Q: The target is a Cupin type-2 domain-containing protein from Chloroflexota.

Target sequence: MKVFHLPESVKFDQHRPHAEPLHVDKMGRVLLFGLRPGQTVAEHSAPSSPVYIVVLSGKGIFTGGDGIEHVLGPGAMLVINPDESHAIRALEDALTFVAILHGSPWS

Starting minibinder: MSVSELKSEIRRYAKKFKKIAEETDDEEIKERVNMVNVSVYYDFISDDPEALASAVERASKAYTEAEARLQ

Computed backbone of the complex, before any changes:
């Protein structure tokens, strides 16, 4: 059993979003994301995996495959479908969230 | 190095890490290479040359360390 005290484990990079793997095995991966204000995770998709996201702190714009922008803050949870295009942008405060995915990101 | 060349280097390391993780019985090495492999993927999907160069550097270091430990 592994225990993480979120958001205390979050890391940030001065120039780009930081994705910290908390746990990786053959079943999937758990990532902790830290974005400084204005940083973006560019539009992409997760092949063959949903993305389960829980927002921990700050506010961000989350955009899914329909292009609709959702401004989300702490306690929001979203599910991104397999292969669904999505993008994330931190607003005025640092944005932190956990992301859970199935399998390996590499094909 | 161009974005394309950097991405090719990262993918080359990802394949090496996958092979190491599948073949080693050293759980510390397996965990280390699996963690790096996931970390560099999130730089790989960007077009930011600085992020890509950082990922290549981290992958190269992790690979060298794994090879030295397995020797």

A: All structures and binding effects here are predicted rather than measured, and could be mistaken.

Q: Does Y41→Q/E50→D give the binder better predicted affinity than the starting design has?

A: No, poorer predicted affinity. The binder's Y41 lies against target P105 and W106, whereas glutamine finds no lasting contact. Binder E50 forms a salt bridge with target R16, which the shorter aspartate only grazes. Either loss could account for the drop, and the starting design remains the incumbent.

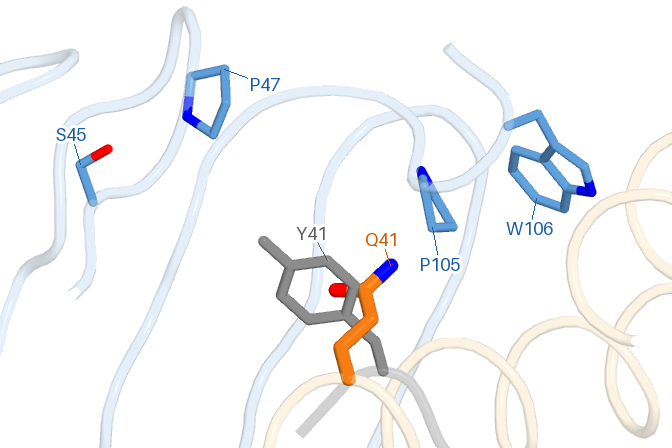
Y41→Q near target P105 and W106, with the old side chain in gray, the new one in orange and target residues in blue. Throughout, dashed lines are the polar contacts of just the one model drawn; the description keeps to bonds found in a majority of the models.

Q: How would D43→N change the modelled interaction?

A: It would weaken it greatly, leaving no reliable pose. The binder's D43, in helix 2, has no consistent target contact, so contacts don't explain this. Asparagine is similar in size but neutral, which suggests that the negative charge matters.

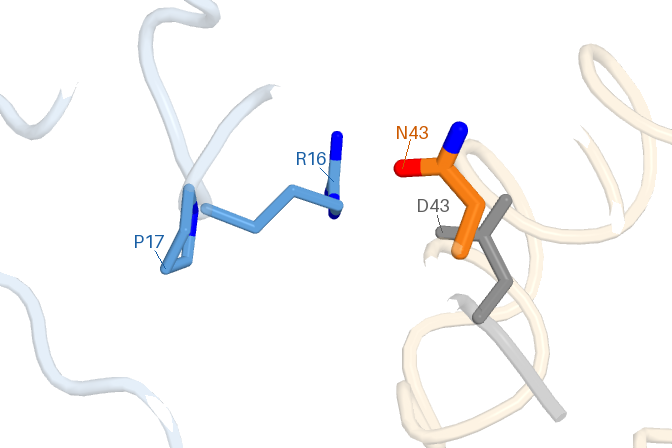
D43→N with target R16 and P17.

Q: I only have budget for candidates predicted to improve binding. Does F44→L qualify?

A: It doesn't; predicted binding is flat. Leucine rests on target W106 as the binder's phenylalanine does, so an aromatic ring seems optional here. Elsewhere, the binder gains some packing but loses a hydrogen bond to target R29 and a salt bridge to R16. F44 stays.

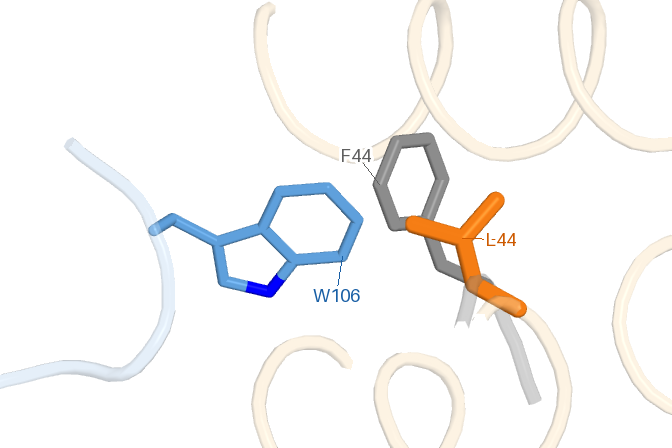
F44→L beside target W106.

Q: True or false: with V38→A/Y41→F, the binder is predicted to bind less well than the incumbent.

A: False; it is predicted to bind about as well. Binder V38 touches target V24, R29 and P105, while the smaller alanine touches P21 instead. Phenylalanine at binder position 41 keeps tyrosine's packing on target P105 and W106 and adds H44. The ring may be what counts, though the two mutations could offset each other. Neither is kept.

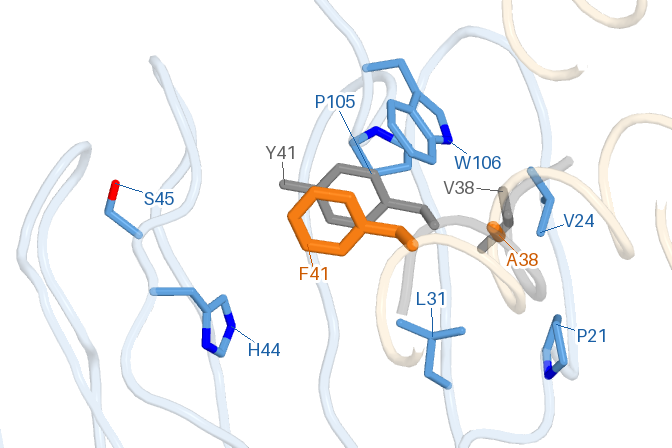
V38→A/Y41→F with target P21, V24, H44, P105 and W106.

Q: Any predicted binding benefit from F44→Y?

A: No predicted benefit, no harm. Both rings sit against target W106, and the added hydroxyl gains no hydrogen bond to the target. This binder position appears to accept several sizeable side chains, and the incumbent stands.

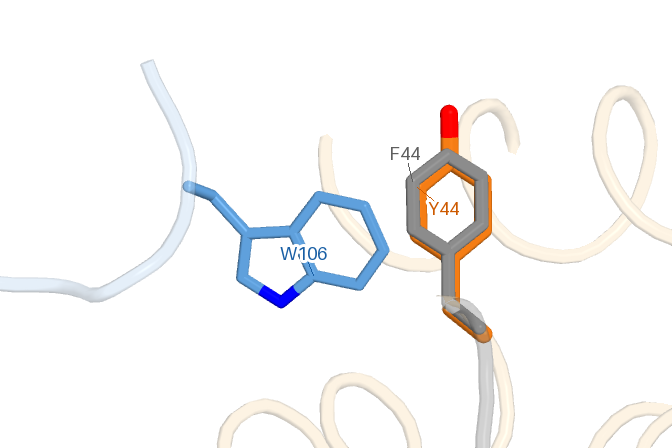
F44→Y beside target W106.

Q: Describe the change in predicted affinity from Y41→H/Y42→V/I45→K.

A: Predicted affinity falls sharply, and the binder has no dependable placement. In the incumbent, Y41 covers target P105 and W106, Y42 lies on target A19, L31 and F33 and hydrogen-bonds to R29, and I45 meets target H44. Making these helix 2 residues more polar, smaller and charged, respectively, probably strips away too much hydrophobic packing, but their shares can't be separated.

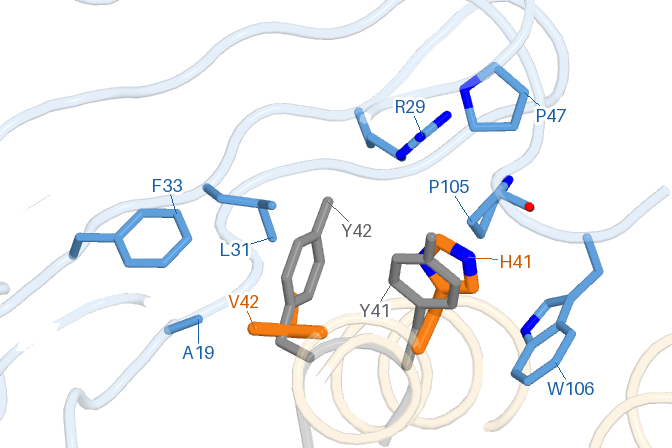
Y41→H and Y42→V with target A19, L31, F33, P105 and W106.

Q: Does N34→K/S39→D improve on the incumbent's predicted affinity?

A: No, predicted affinity is much poorer, with no trustworthy pose. Binder N34 sits on target V24, and binder S39 on target P21. Both partners are nonpolar and would do little to compensate a charge shielded from water. Either mutation could be responsible.

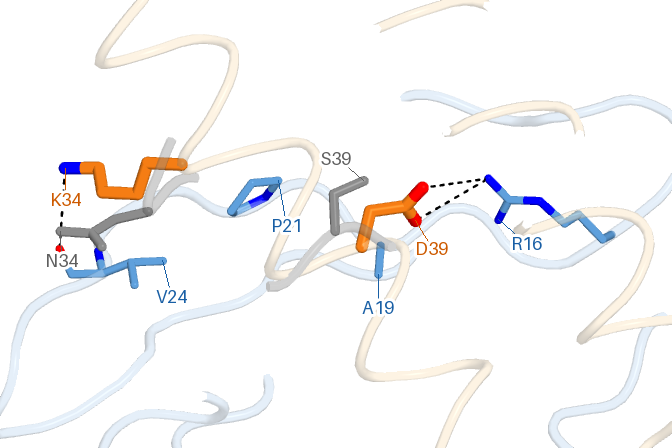
N34→K/S39→D near target P21 and V24.

Q: What would N34→L/M35→K do to the modelled interaction?

A: It would strengthen it. Leucine keeps binder position 34 on target V24, plausibly a better hydrophobic match than asparagine. Binder M35 spans target P21 through V24, while lysine retains only P21 and V24, presumably through its hydrocarbon stem. The binder also gains packing on target L31 and loses polar links to R29 and R16. The credit belongs to the pair, and this candidate becomes the incumbent.

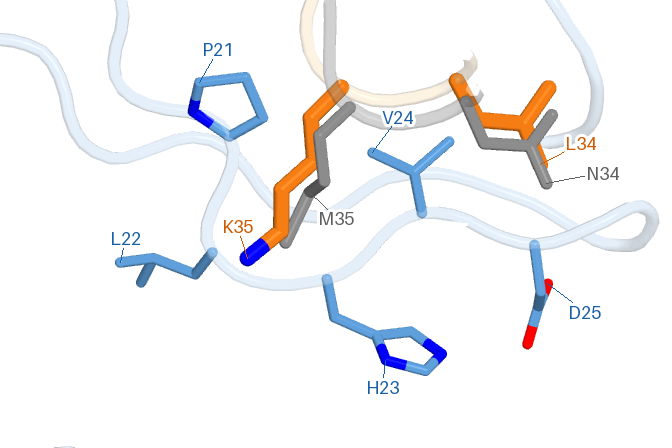
N34→L/M35→K along target P21, L22, H23 and V24.

Q: Does N37→G make the cut as a predicted improvement?

A: It does; predicted binding goes up. In the incumbent, binder N37 leans against target W106. With glycine, the contact is a hydrogen bond from the binder's backbone, a kind also present in the starting design. Glycine usually destabilizes a helix, but removing the side chain may let W106 settle closer. The mutation joins the incumbent.

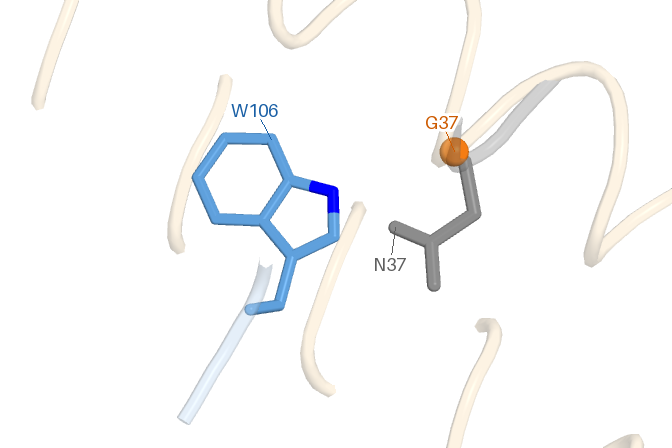
N37→G beside target W106.

Q: True or false: A14→W/V38→I/A51→Q leaves predicted binding below the incumbent's.

A: True, it is predicted to bind less well. Tryptophan at binder position 14, in helix 1, still meets target W106, but the pose shifts, and W106 trades binder I10 for F17, K18 and A21. Isoleucine at 38 keeps target L31 and gains P21 but gives up V24, R29 and P105. Glutamine at 51 hardly reaches target R16, which alanine rests against. Added bulk may displace the binder, though no one mutation can be blamed.

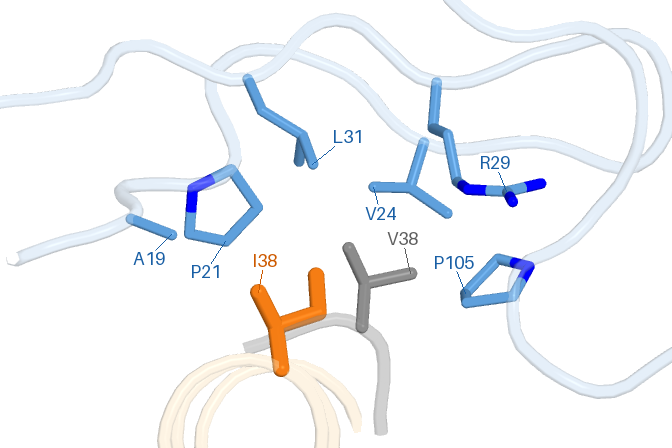
V38→I among target P21, V24, R29, L31 and P105.

Q: Is any binding benefit expected from A51→Y?

A: None. It's a predicted liability. Tyrosine in the binder's helix 3 contacts target R16, as alanine does. Farther away, target W106 loses its contact with binder I10 and its hydrogen bond with G37, touching K15 and K18 instead. The large ring seems to disturb how the rest of the binder sits.

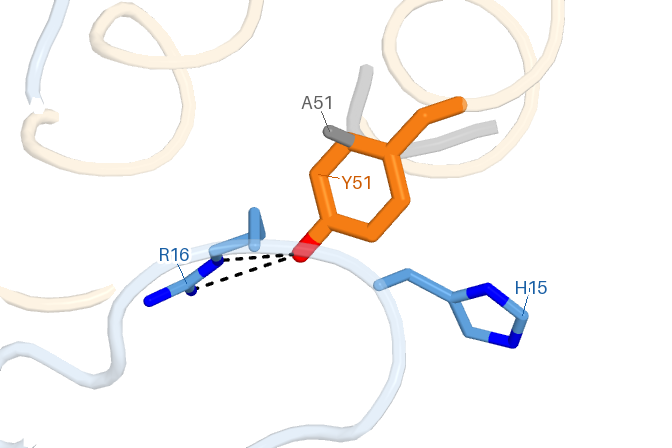
A51→Y with target H15 and R16.

Q: What happens to predicted affinity with K18→F?

A: Predicted affinity falls. The binder's K18, in helix 1, only brushes target S107, while phenylalanine packs against target S104. A small polar serine probably offers little reward for a hydrophobic ring, but the contacts don't really explain the decline. K18 stays.

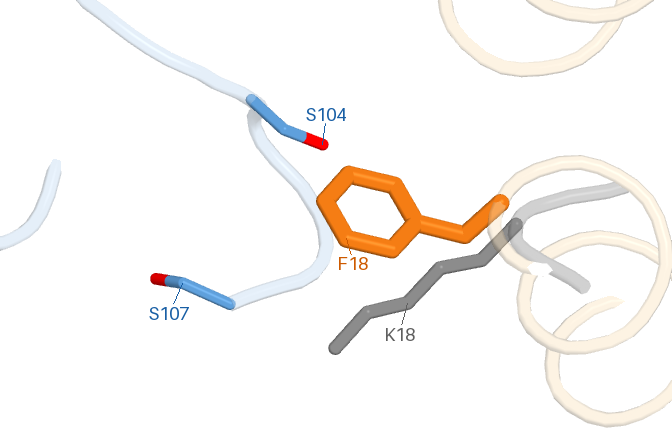
K18→F near target S104 and S107.

Q: Does A14→P/I45→P/A51→G give better predicted affinity than the incumbent has?

A: No, far poorer predicted affinity. Binder P14 keeps alanine's packing on target W106 and adds a backbone hydrogen bond, but positions 45 and 51 let go of target H44 and R16. The pose moves, and binder I10 and G37 lose W106. Proline and glycine both tend to disrupt helices, so placing one in each of the three may also undermine the fold.

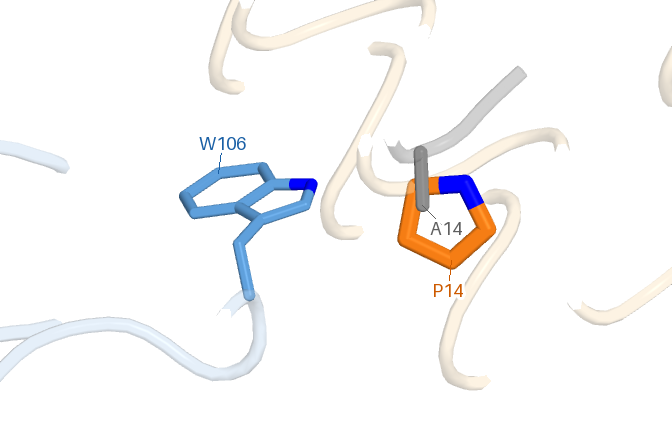
A14→P beside target W106.

Q: How would Y42→E alter the modelled interaction?

A: It would weaken it severely; no convincing pose remains. The binder's Y42 covers target A19, L31 and F33, a hydrophobic patch on the strands. Glutamate removes the ring and offers that patch a charge. As a lone mutation, it is good evidence that the tyrosine anchors the predicted interface.

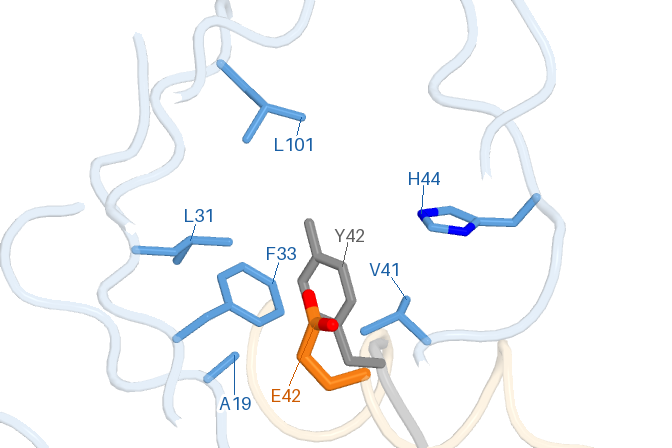
Y42→E with target A19, L31 and F33.

Q: On a budget reserved for predicted gains, does E31→D/V38→A/S39→A qualify?

A: It qualifies; predicted binding goes up. Binder position 31 loses its salt bridge to target K2. Alanine at 38 keeps only target V24 from valine's contacts with V24, R29, L31 and P105. Alanine at 39 stays on target P21, without serine's hydroxyl. Small, helix-favoring side chains may seat helix 2 more snugly, but V38→A brought no gain when paired with Y41→F, and nothing isolates the cause. All three enter the incumbent.

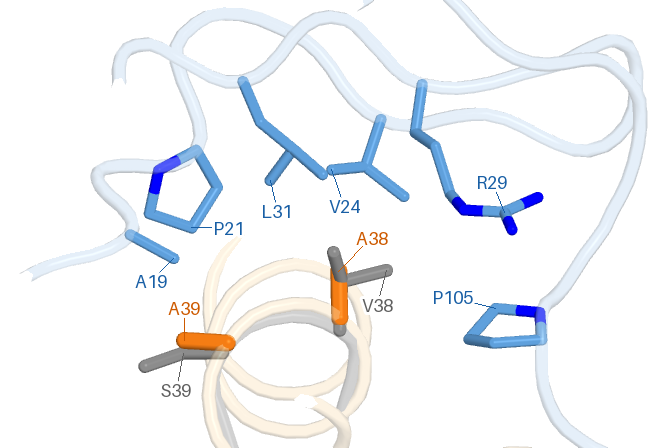
V38→A/S39→A with target P21, V24, R29, L31 and P105.

Q: True or false: with L34→K, the binder is no longer predicted to bind as well as the incumbent.

A: True, it is predicted to bind far less well, and no credible pose emerges. Binder L34 lies on target V24, a nonpolar contact that likely tolerates a charge poorly. Lysine here also featured in the collapse with N34→K/S39→D, so that result need not be the aspartate's doing.

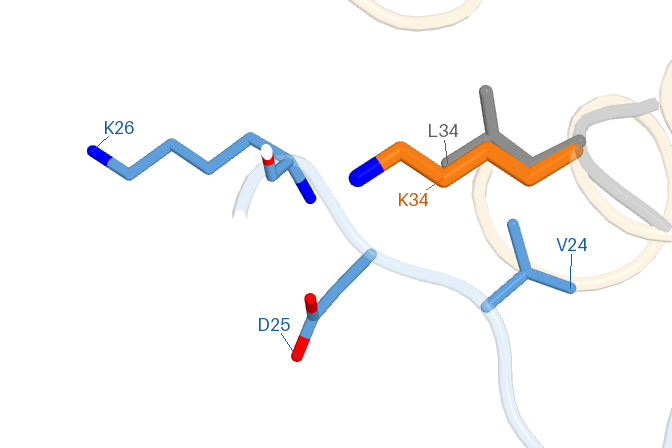
L34→K, laid onto the incumbent's pose, near target V24, D25 and K26.

Q: Any predicted benefit from A14→Y/F44→V/E50→I?

A: None. It's a serious predicted liability. Binder Y14 still touches target W106, but the short valine at 44 no longer holds it. Position 50 only skims target R16, before and after. Binder F17, K18 and L34 pick up W106 while I10 and G37 lose it, and binder Y41 leaves target P105. This resembles the rearrangement with tryptophan at 14, hinting at crowding, although both candidates carry other mutations.

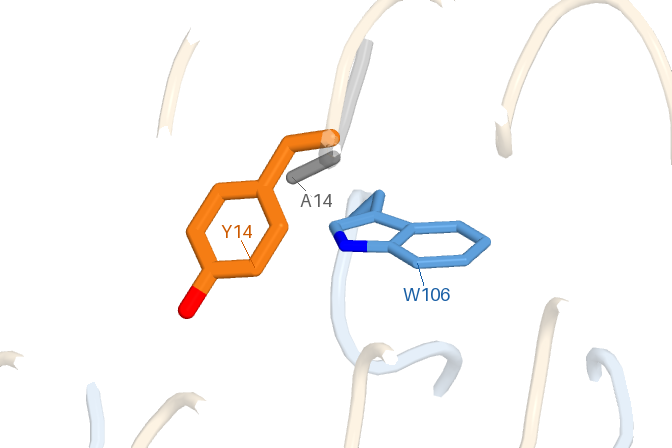
A14→Y beside target W106.

Q: Which design comes out best overall?

A: The incumbent carrying E31→D/N34→L/M35→K/N37→G/V38→A/S39→A. Its predicted binding is far better than the starting design's, and its interface is modelled with confidence.

Final sequence: MSVSELKSEIRRYAKKFKKIAEETDDEEIKDRVLKVGAAVYYDFISDDPEALASAVERASKAYTEAEARLQ

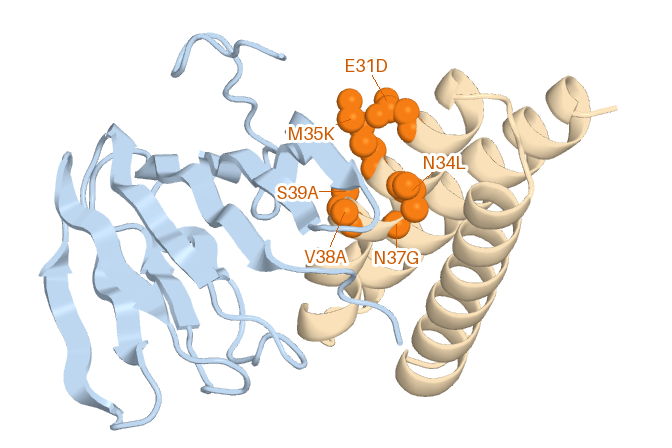
The final complex, with the target in pale blue, the binder in pale orange and side chains that differ from the start as orange spheres.

Q: What does this target want from a binder?

A: The predictions favor a largely nonpolar face on helix 2. Binder Y42 covers target A19, L31 and F33, with I45 alongside on target H44. Binder L34, K35, A38 and A39 fit over target P21 and V24, where leucine at 34 and small residues at 38 and 39 belong to the best combination.

They also favor a close fit around target W106: binder I10, a small residue at 14, glycine at 37, a ring at 41, and phenylalanine, tyrosine or leucine at 44. In the final model, binder Y41 also hydrogen-bonds to the backbone of target S45.

The predictions argue against lysine at binder position 34, glutamate at 42, asparagine replacing D43, and large rings at 18 or 51. Bulk at 14 and prolines within helices look unfavorable too, though these appear only in combinations. The starting salt bridges seem less important, since predicted binding improves even as some are lost.